# Mutating a minibinder against SsrA-binding protein

The target is bacterial SsrA-binding protein.

Target sequence: MKIVNKKATFDYTISERLEAGIQLTGAEVKSIRSGHASLEGSFVRVIGSEAYLVNAQIFPFQYARPEGYDPKRTRKLLLHRRELISLHSKSEGAHLTLVPLSWYTKGPFIKLEIGVAKGKKEYEKRETIKKRDHRRELEKEYRGKVR

Starting binder sequence: SKERFERLKKRWLKAFEHIVELGKKAEEGDEEAELEFREAANFLVYEMVGNVDGFLTNKEEIELLGKILPGEPEEALKILKPAVDEALEKLKQQ

Predicted structure:
């Protein structure tokens, strides 16, 4: 099983990849294994001596959402200290973006692939800007029709 | 069943003993053992929640993991051991 962050792998030139463990509940593991999760719009932050997966969405496994569950809760990543130091240096020192690329199973565990990005691809930057501008124009037309 | 209880009890106590060993190595500065400690502890909680009805709510599971995964292994073990004992007691009743 593997869930890919297609937008991130399409938007960025990835210079380096590494594997992390991730703090998950049993329900979250089941949701990821069933494909009920998304990395779209998520990112990795290093704060102090820890790394976190932020804004990733894991949907409730059952029909009813568990009380108090936030599908986008921040999740701690499990990495060697040398890897944490390296990611911190690249994020803060070199201003590189840390992007989650995929979730996958490895034995009984769920792993996260983290990419160190050098920035967006030039062609895709131009296409992304065009799509955003086009969407804004459509939204203006739609609002004008609803009165 | 009694047979399922004895099988899971043996597996979880062996896993806990292994986690204790990893914690000792981590406190001696073994960074590989520290990572293995955290992953093994998380997996043990996952197994207990998955096999024991009513063991932890989703909120309680998140709170437990938040207490045992960061920080020092010795402190994490003081929290994990009672959780294992509680899971086994509830499993015995099922």
């Amino acid at each position: 099983m593997k869930i890919v962050n297609k937008k991130a792998t399409f938007d960025y030139t990835i210079s380096e990849r590494l594997e992390a463990g991730i703090q998950l509940t049993g329900a979250e593991v089941k949701s990821i294994r069933s494909g009920h999760a998304s990395l779209e719009g998520s990112f990795v932050r290093v704060i102090g001596s820890e790394a976190y997966l932020v804004n990733a969405q894991i949907f409730p496994f059952q029909y009813a959402r568990p009380e108090g569950y936030d599908p986008k809760r921040t999740r701690k990543l499990l990495l060697h200290r040398r890897e944490l130091i390296s990611l911190h240096s690249k994020s803060e020192g070199a201003h590189l973006t840390l992007v989650p690329l995929s979730w996958y199973t490895k034995g009984p565990f769920i792993k996260l692939e983290i990419g160190v990005a050098k920035g967006k691809k030039e062609y895709e930057k131009r296409e992304t800007i065009k799509k955003r501008d086009h969407r804004r124009e459509l939204e203006k037309e739609y609002r004008g029709k609803v009165r | 069943s009694k047979e399922r209880f004895e099988r899971l009890k043996k597996r979880w106590l062996k896993a806990f003993e292994h986690i204790v060993e990893l914690g000792k190595k981590a406190e001696e500065g073994d960074e590989e053992a520290e990572l293995e400690f955290r992953e093994a502890a998380n997996f043990l909680v996952y197994e207990m929640v998955g096999n024991v009805d009513g063991f932890l709510t989703n909120k309680e599971e998140i709170e437990l993991l938040g207490k045992i995964l960061p920080g020092e292994p010795e402190e994490a073990l003081k929290i994990l051991k009672p959780a294992v004992d509680e899971a086994l007691e509830k499993l015995k009743q099922q």

All structures and binding outcomes described here are computed predictions, not laboratory measurements.

## Design 1: G66T

Gly66, in binder helix 3, becomes threonine. The starting design cannot be placed reliably on the target, so the glycine has no assignable contacts. Predicted binding is essentially unchanged, and the start remains the current lead. Thr66 only grazes target Gln23, probably too lightly to matter.

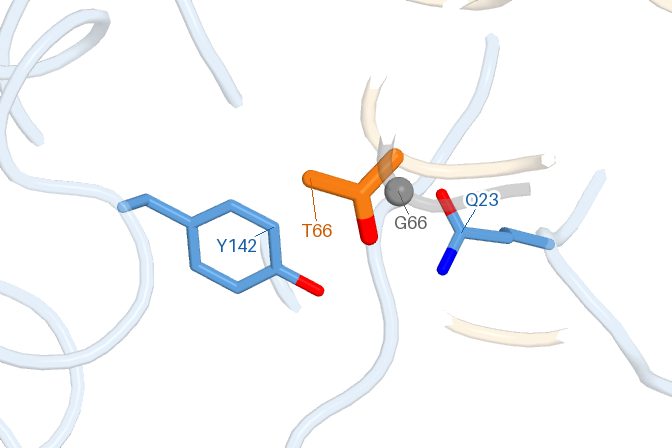
G66T is shown with target Gln23 and Tyr142, with the old side chain in gray, the new one in orange and target residues in blue. These views use one predicted model apiece and draw its polar contacts as dashes; a bond that most other predictions lack is treated as absent in the text.

## Design 2: Y46N/P70N

Asparagine replaces both Tyr46 in binder helix 2 and Pro70 in helix 3, neither of which has defined contacts. The pair is predicted to strengthen binding greatly, and this design becomes the current lead.

Asn46 hydrogen-bonds to the backbone of target Leu24 and rests against target Gly26, while Asn70 hydrogen-bonds to target Lys76. A compact amide may fit against the target loop better than a bulky ring, and removing proline may relax the binder's backbone. Because the mutations arrive together, neither can claim the gain alone.

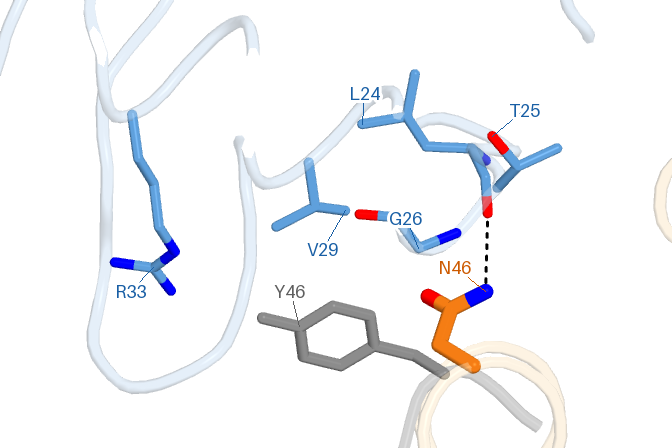
Y46N is shown with target Leu24, Thr25, Gly26, Val29 and Arg33.

## Design 3: N46D

Binder Asn46, which contacts the target's Leu24 backbone and Gly26, becomes aspartate. The mutation is expected to reduce affinity sharply and is dropped. No reliable binding arrangement emerges. Aspartate matches asparagine in size, but its charged side chain cannot donate a hydrogen bond, which suggests that the loop needs the amide's chemistry as well as its shape.

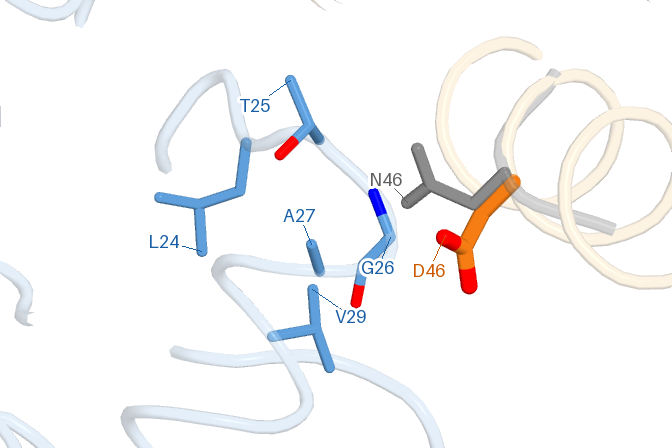
N46D is overlaid on the earlier design's pose, beside target Leu24, Thr25 and Gly26.

## Design 4: E32D/N58E

In binder helix 2, Glu32, a hydrogen-bond partner of target His80, shortens to aspartate. In helix 3, Asn58, which lies against target Pro66, becomes glutamate. Together they are predicted to weaken binding greatly, so the current lead stays. The binder's placement becomes uncertain. Asp32 may fall short of the histidine, or Glu58 may suit the proline's surroundings poorly.

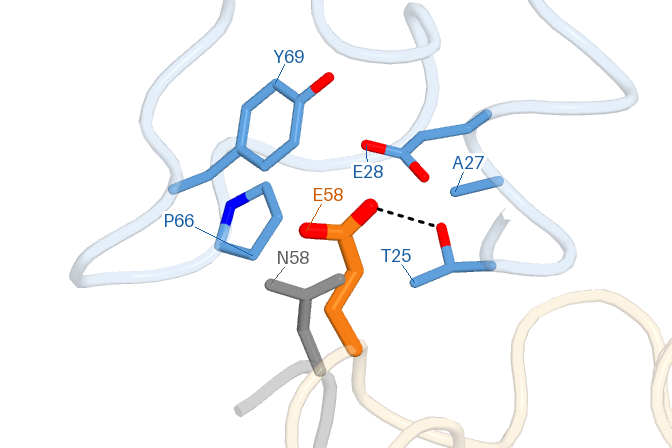
N58E is shown with target Thr25, Glu28, Pro66 and Tyr69.

## Design 5: E39A

Alanine replaces Glu39 of binder helix 2, which leans on target Phe109 and forms a salt bridge with target Lys111. A large loss of affinity is expected, and the glutamate is retained. Ala39 still touches Phe109, but the salt bridge is gone, implying that nonpolar contact cannot stand in for charge pairing here.

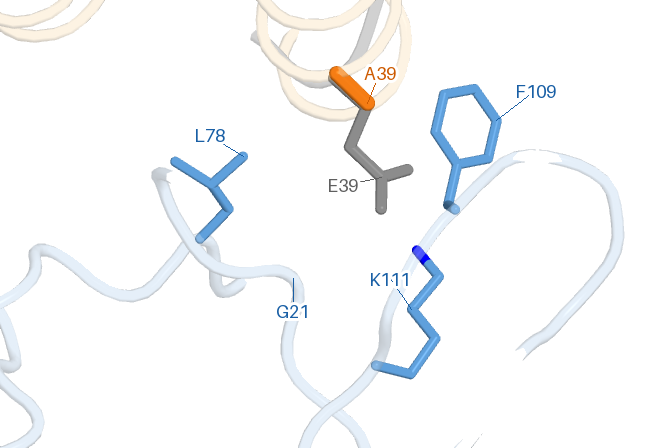
E39A is shown with target Gly21, Leu78, Phe109 and Lys111.

## Design 6: N46K

Lysine takes the place of binder Asn46, the partner of the target's Leu24 backbone. This is predicted to weaken binding severely and is not carried forward. The model yields no dependable complex. Lysine can donate hydrogen bonds, but its length and charge probably fit badly so close to the target's main chain.

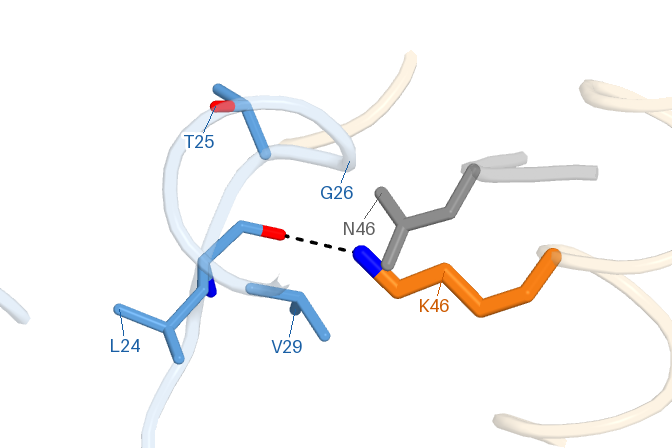
N46K is shown with target Leu24, Thr25, Gly26 and Val29.

## Design 7: G66T/N70D

In binder helix 3, Gly66, which brushes target Gln23, becomes threonine, and Asn70, hydrogen-bonded to target Lys76, becomes aspartate. The combination is expected to reduce affinity greatly, leaving the current lead in place. No trustworthy interface remains to explain the loss. An aspartate near a lysine looks attractive on paper, but proximity does not guarantee a useful salt bridge.

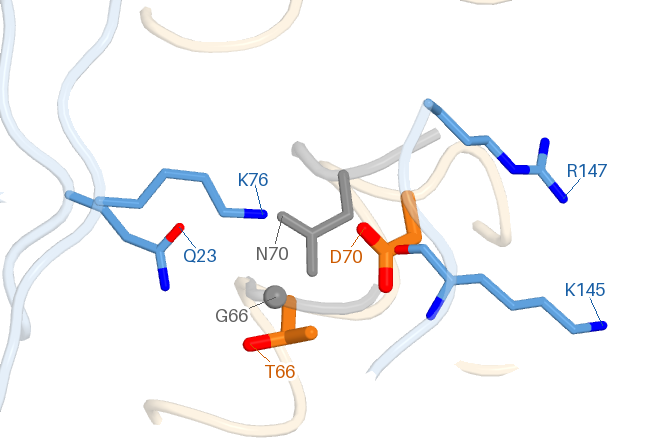
G66T and N70D are shown with target Gln23, Lys76, Lys145 and Arg147.

## Design 8: L35A

Leu35 of binder helix 2, nestled against target Leu78, Leu79 and His80, is trimmed to alanine. Predicted binding is far weaker, so leucine stays. The binder no longer has a well-defined position. A methyl group probably cannot cover this largely hydrophobic patch as the branched leucine side chain does.

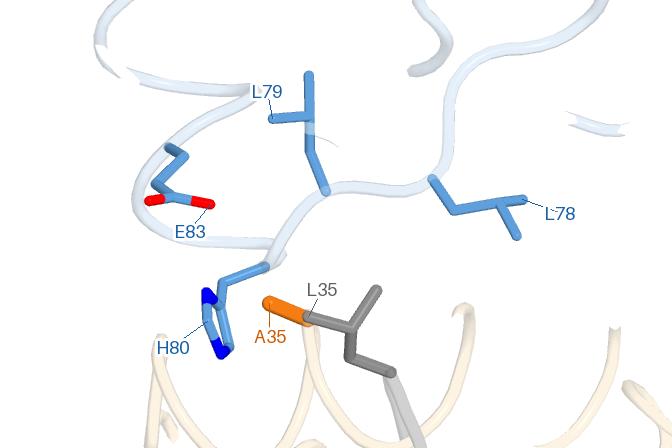
L35A is overlaid on the earlier design's pose, beside target Leu78, Leu79, His80 and Glu83.

## Design 9: G66T

Binder Gly66, in glancing contact with target Gln23, becomes threonine, this time with Asn46 and Asn70 both present. The mutation is expected to enhance affinity, and the design becomes the current lead.

Thr66 hydrogen-bonds to target Gln23. The same mutation makes no clear difference in design 1, so its value seems to depend on an interface that already holds it in position. The comparison also points to N70D as the likely cause of the loss in design 7.

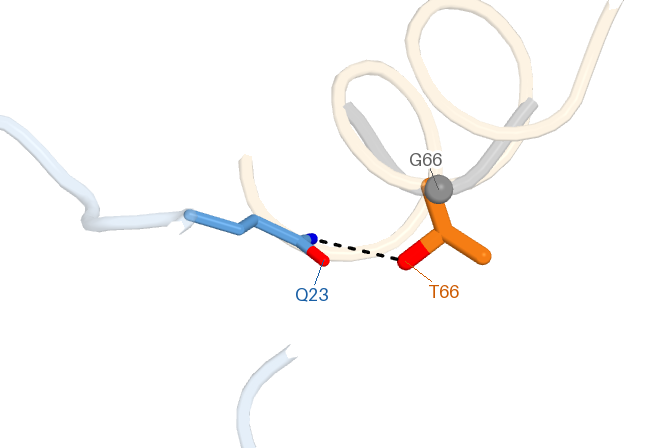
G66T is shown with target Gln23.

## Design 10: E34M/L65R

Methionine replaces Glu34 of binder helix 2, which forms a salt bridge with target Arg81, and arginine replaces Leu65 of helix 3, which sits against target Gln23. The pair is predicted to weaken binding drastically and is set aside. The modelled complex is unreliable. Losing the charge pair, adding a long cation beside Gln23, or both could be responsible.

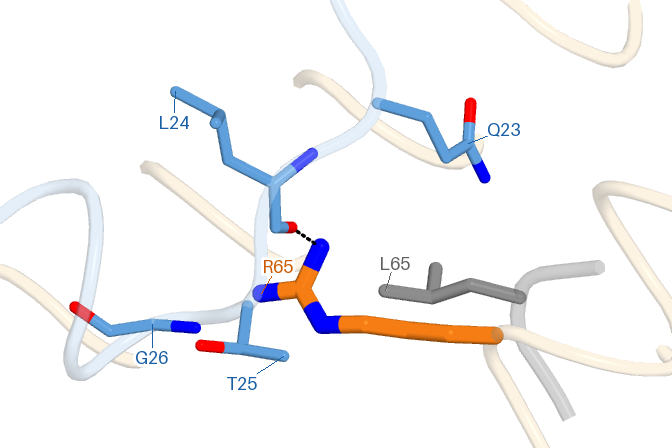
L65R is shown with target Gln23, Leu24, Thr25 and Gly26.

## Design 11: F43A/I62A

Phe43 in binder helix 2 covers target Pro108 and Phe109, and Ile62 in helix 3 meets target Thr25 and Arg73. Both become alanine. Expected affinity falls steeply, and the current lead stands. The variant has no clear seat on the target. Lost hydrophobic packing is the likely cause, although each mutation's share is unknown.

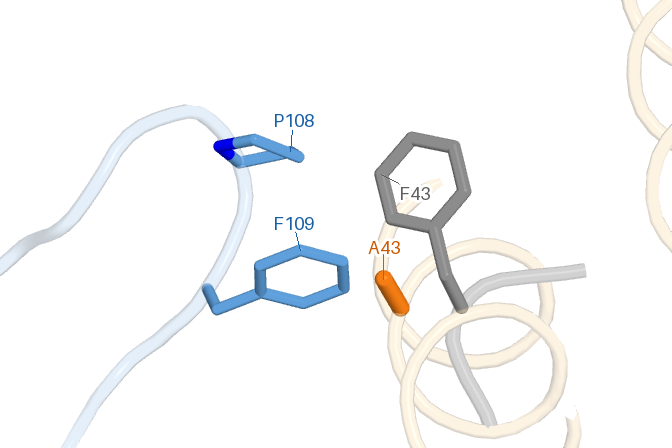
F43A is shown with target Pro108 and Phe109.

## Design 12: N46W/T66M

Binder Asn46 and Thr66, which hydrogen-bond to the target's Leu24 backbone and Gln23 respectively, become tryptophan and methionine. These mutations are expected to reduce affinity greatly, and neither is kept. New contacts cannot be assigned with confidence. Both swap a small polar group for a larger, greasier one, so crowding or lost hydrogen bonds at either site may be to blame.

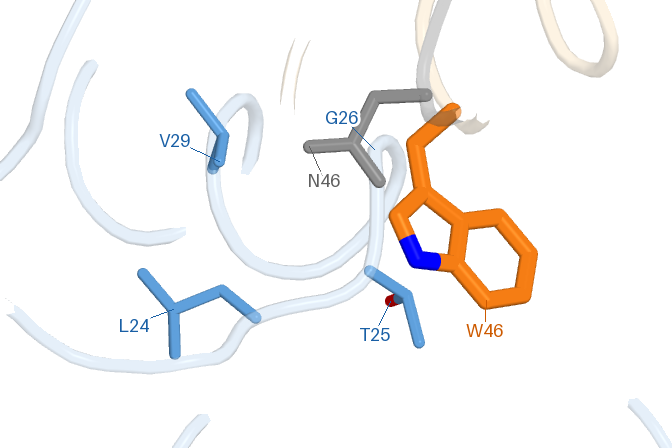
N46W is shown with target Leu24, Thr25, Gly26 and Val29.

## Design 13: E34Y

Binder Glu34, the salt-bridge partner of target Arg81, changes to tyrosine. The mutation is predicted to weaken binding by a wide margin and is discarded. Tyr34 makes no persistent target contact, and the salt bridge between binder Glu31 and target Arg82 also disappears. Glu34 may therefore help align this stretch of helix 2, in keeping with the loss in design 10.

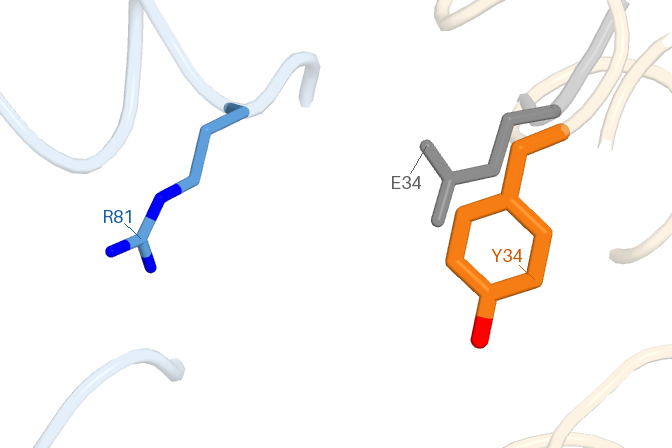
E34Y is shown with target Arg81.

## Design 14: N58E

Binder Asn58, which contacts target Pro66, becomes glutamate with no accompanying mutation. Affinity is expected to drop sharply, so asparagine remains. The binding geometry is left unresolved. Added length or charge may be unwelcome by this target loop. N58E could thus account for the loss in design 4, though that does not show E32D to be harmless.

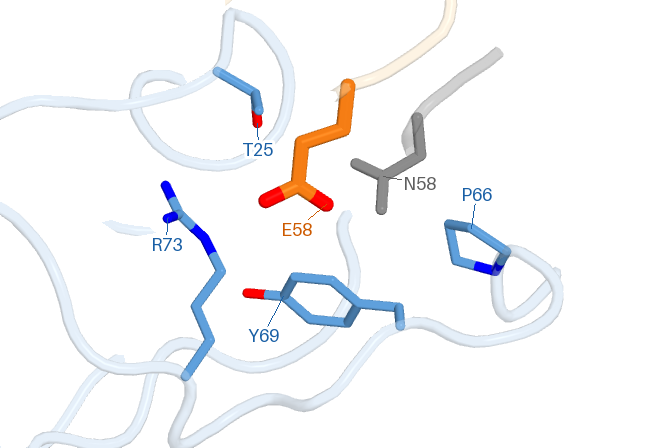
N58E is overlaid on the earlier design's pose, beside target Thr25, Pro66, Tyr69 and Arg73.

## Design 15: N58F

Phenylalanine replaces binder Asn58 next to target Pro66. The mutation is predicted to weaken binding greatly, and the current lead is unchanged. No convincing complex results. Aromatic rings often stack well on proline, but losses with both glutamate and phenylalanine suggest that this site prefers a small, neutral, polar residue.

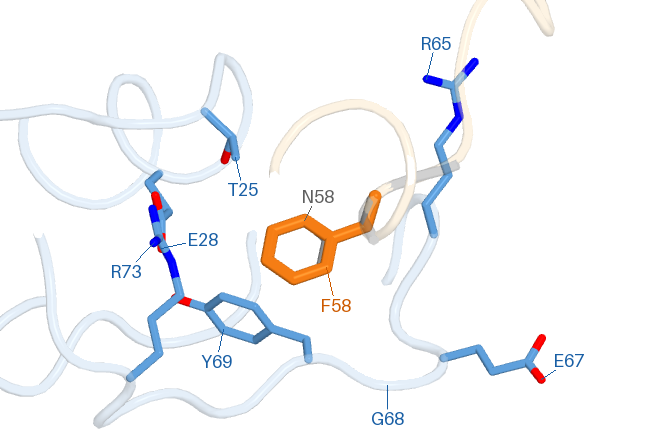
N58F is shown with target Thr25, Glu28, Arg65, Tyr69 and Arg73.

## The final design: Y46N/G66T/P70N

Design 9 is the best overall. It has a confidently modelled interface and is predicted to bind far more strongly than the start.

Final binder sequence: SKERFERLKKRWLKAFEHIVELGKKAEEGDEEAELEFREAANFLVNEMVGNVDGFLTNKEEIELLTKILNGEPEEALKILKPAVDEALEKLKQQ

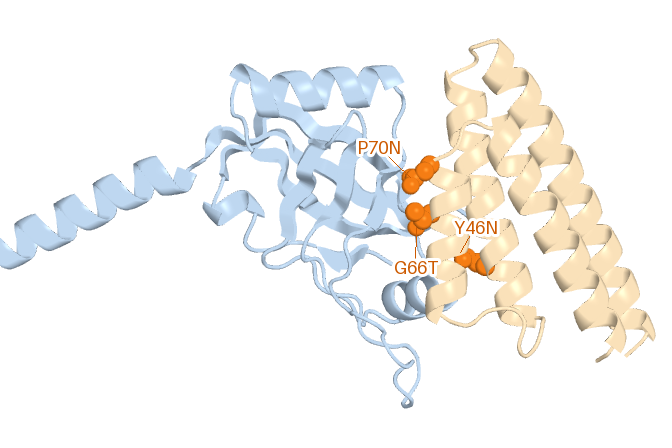
The final complex is shown with the target in pale blue, the binder in pale orange and the Y46N/G66T/P70N side chains as orange spheres.

## What the target wants from a binder

The predictions favor an interface built on binder helices 2 and 3, with compact, neutral, polar side chains at several positions. Asn46 meets the target's Leu24 backbone, as does binder Asn42. Asn58, Thr66 and Asn70 face target Pro66, Gln23 and Lys76 respectively.

Hydrophobic bulk is favored at binder Leu35, against target Leu78 to His80. Binder Phe43, Ile62 and Leu65 also appear worth keeping, although their evidence comes from paired mutations.

Acidic side chains are favored at binder Glu34 and Glu39, opposite target Arg81 and Lys111. Binder Glu31 and Glu32 also pair with target Arg82 in the model, but neither is tested alone.

The predictions argue against removing these salt bridges, trimming the hydrophobic residues to alanine, or placing charged or bulky side chains at binder positions 46 and 58. Aspartate at binder position 70 is probably best avoided too, despite the nearby target lysine.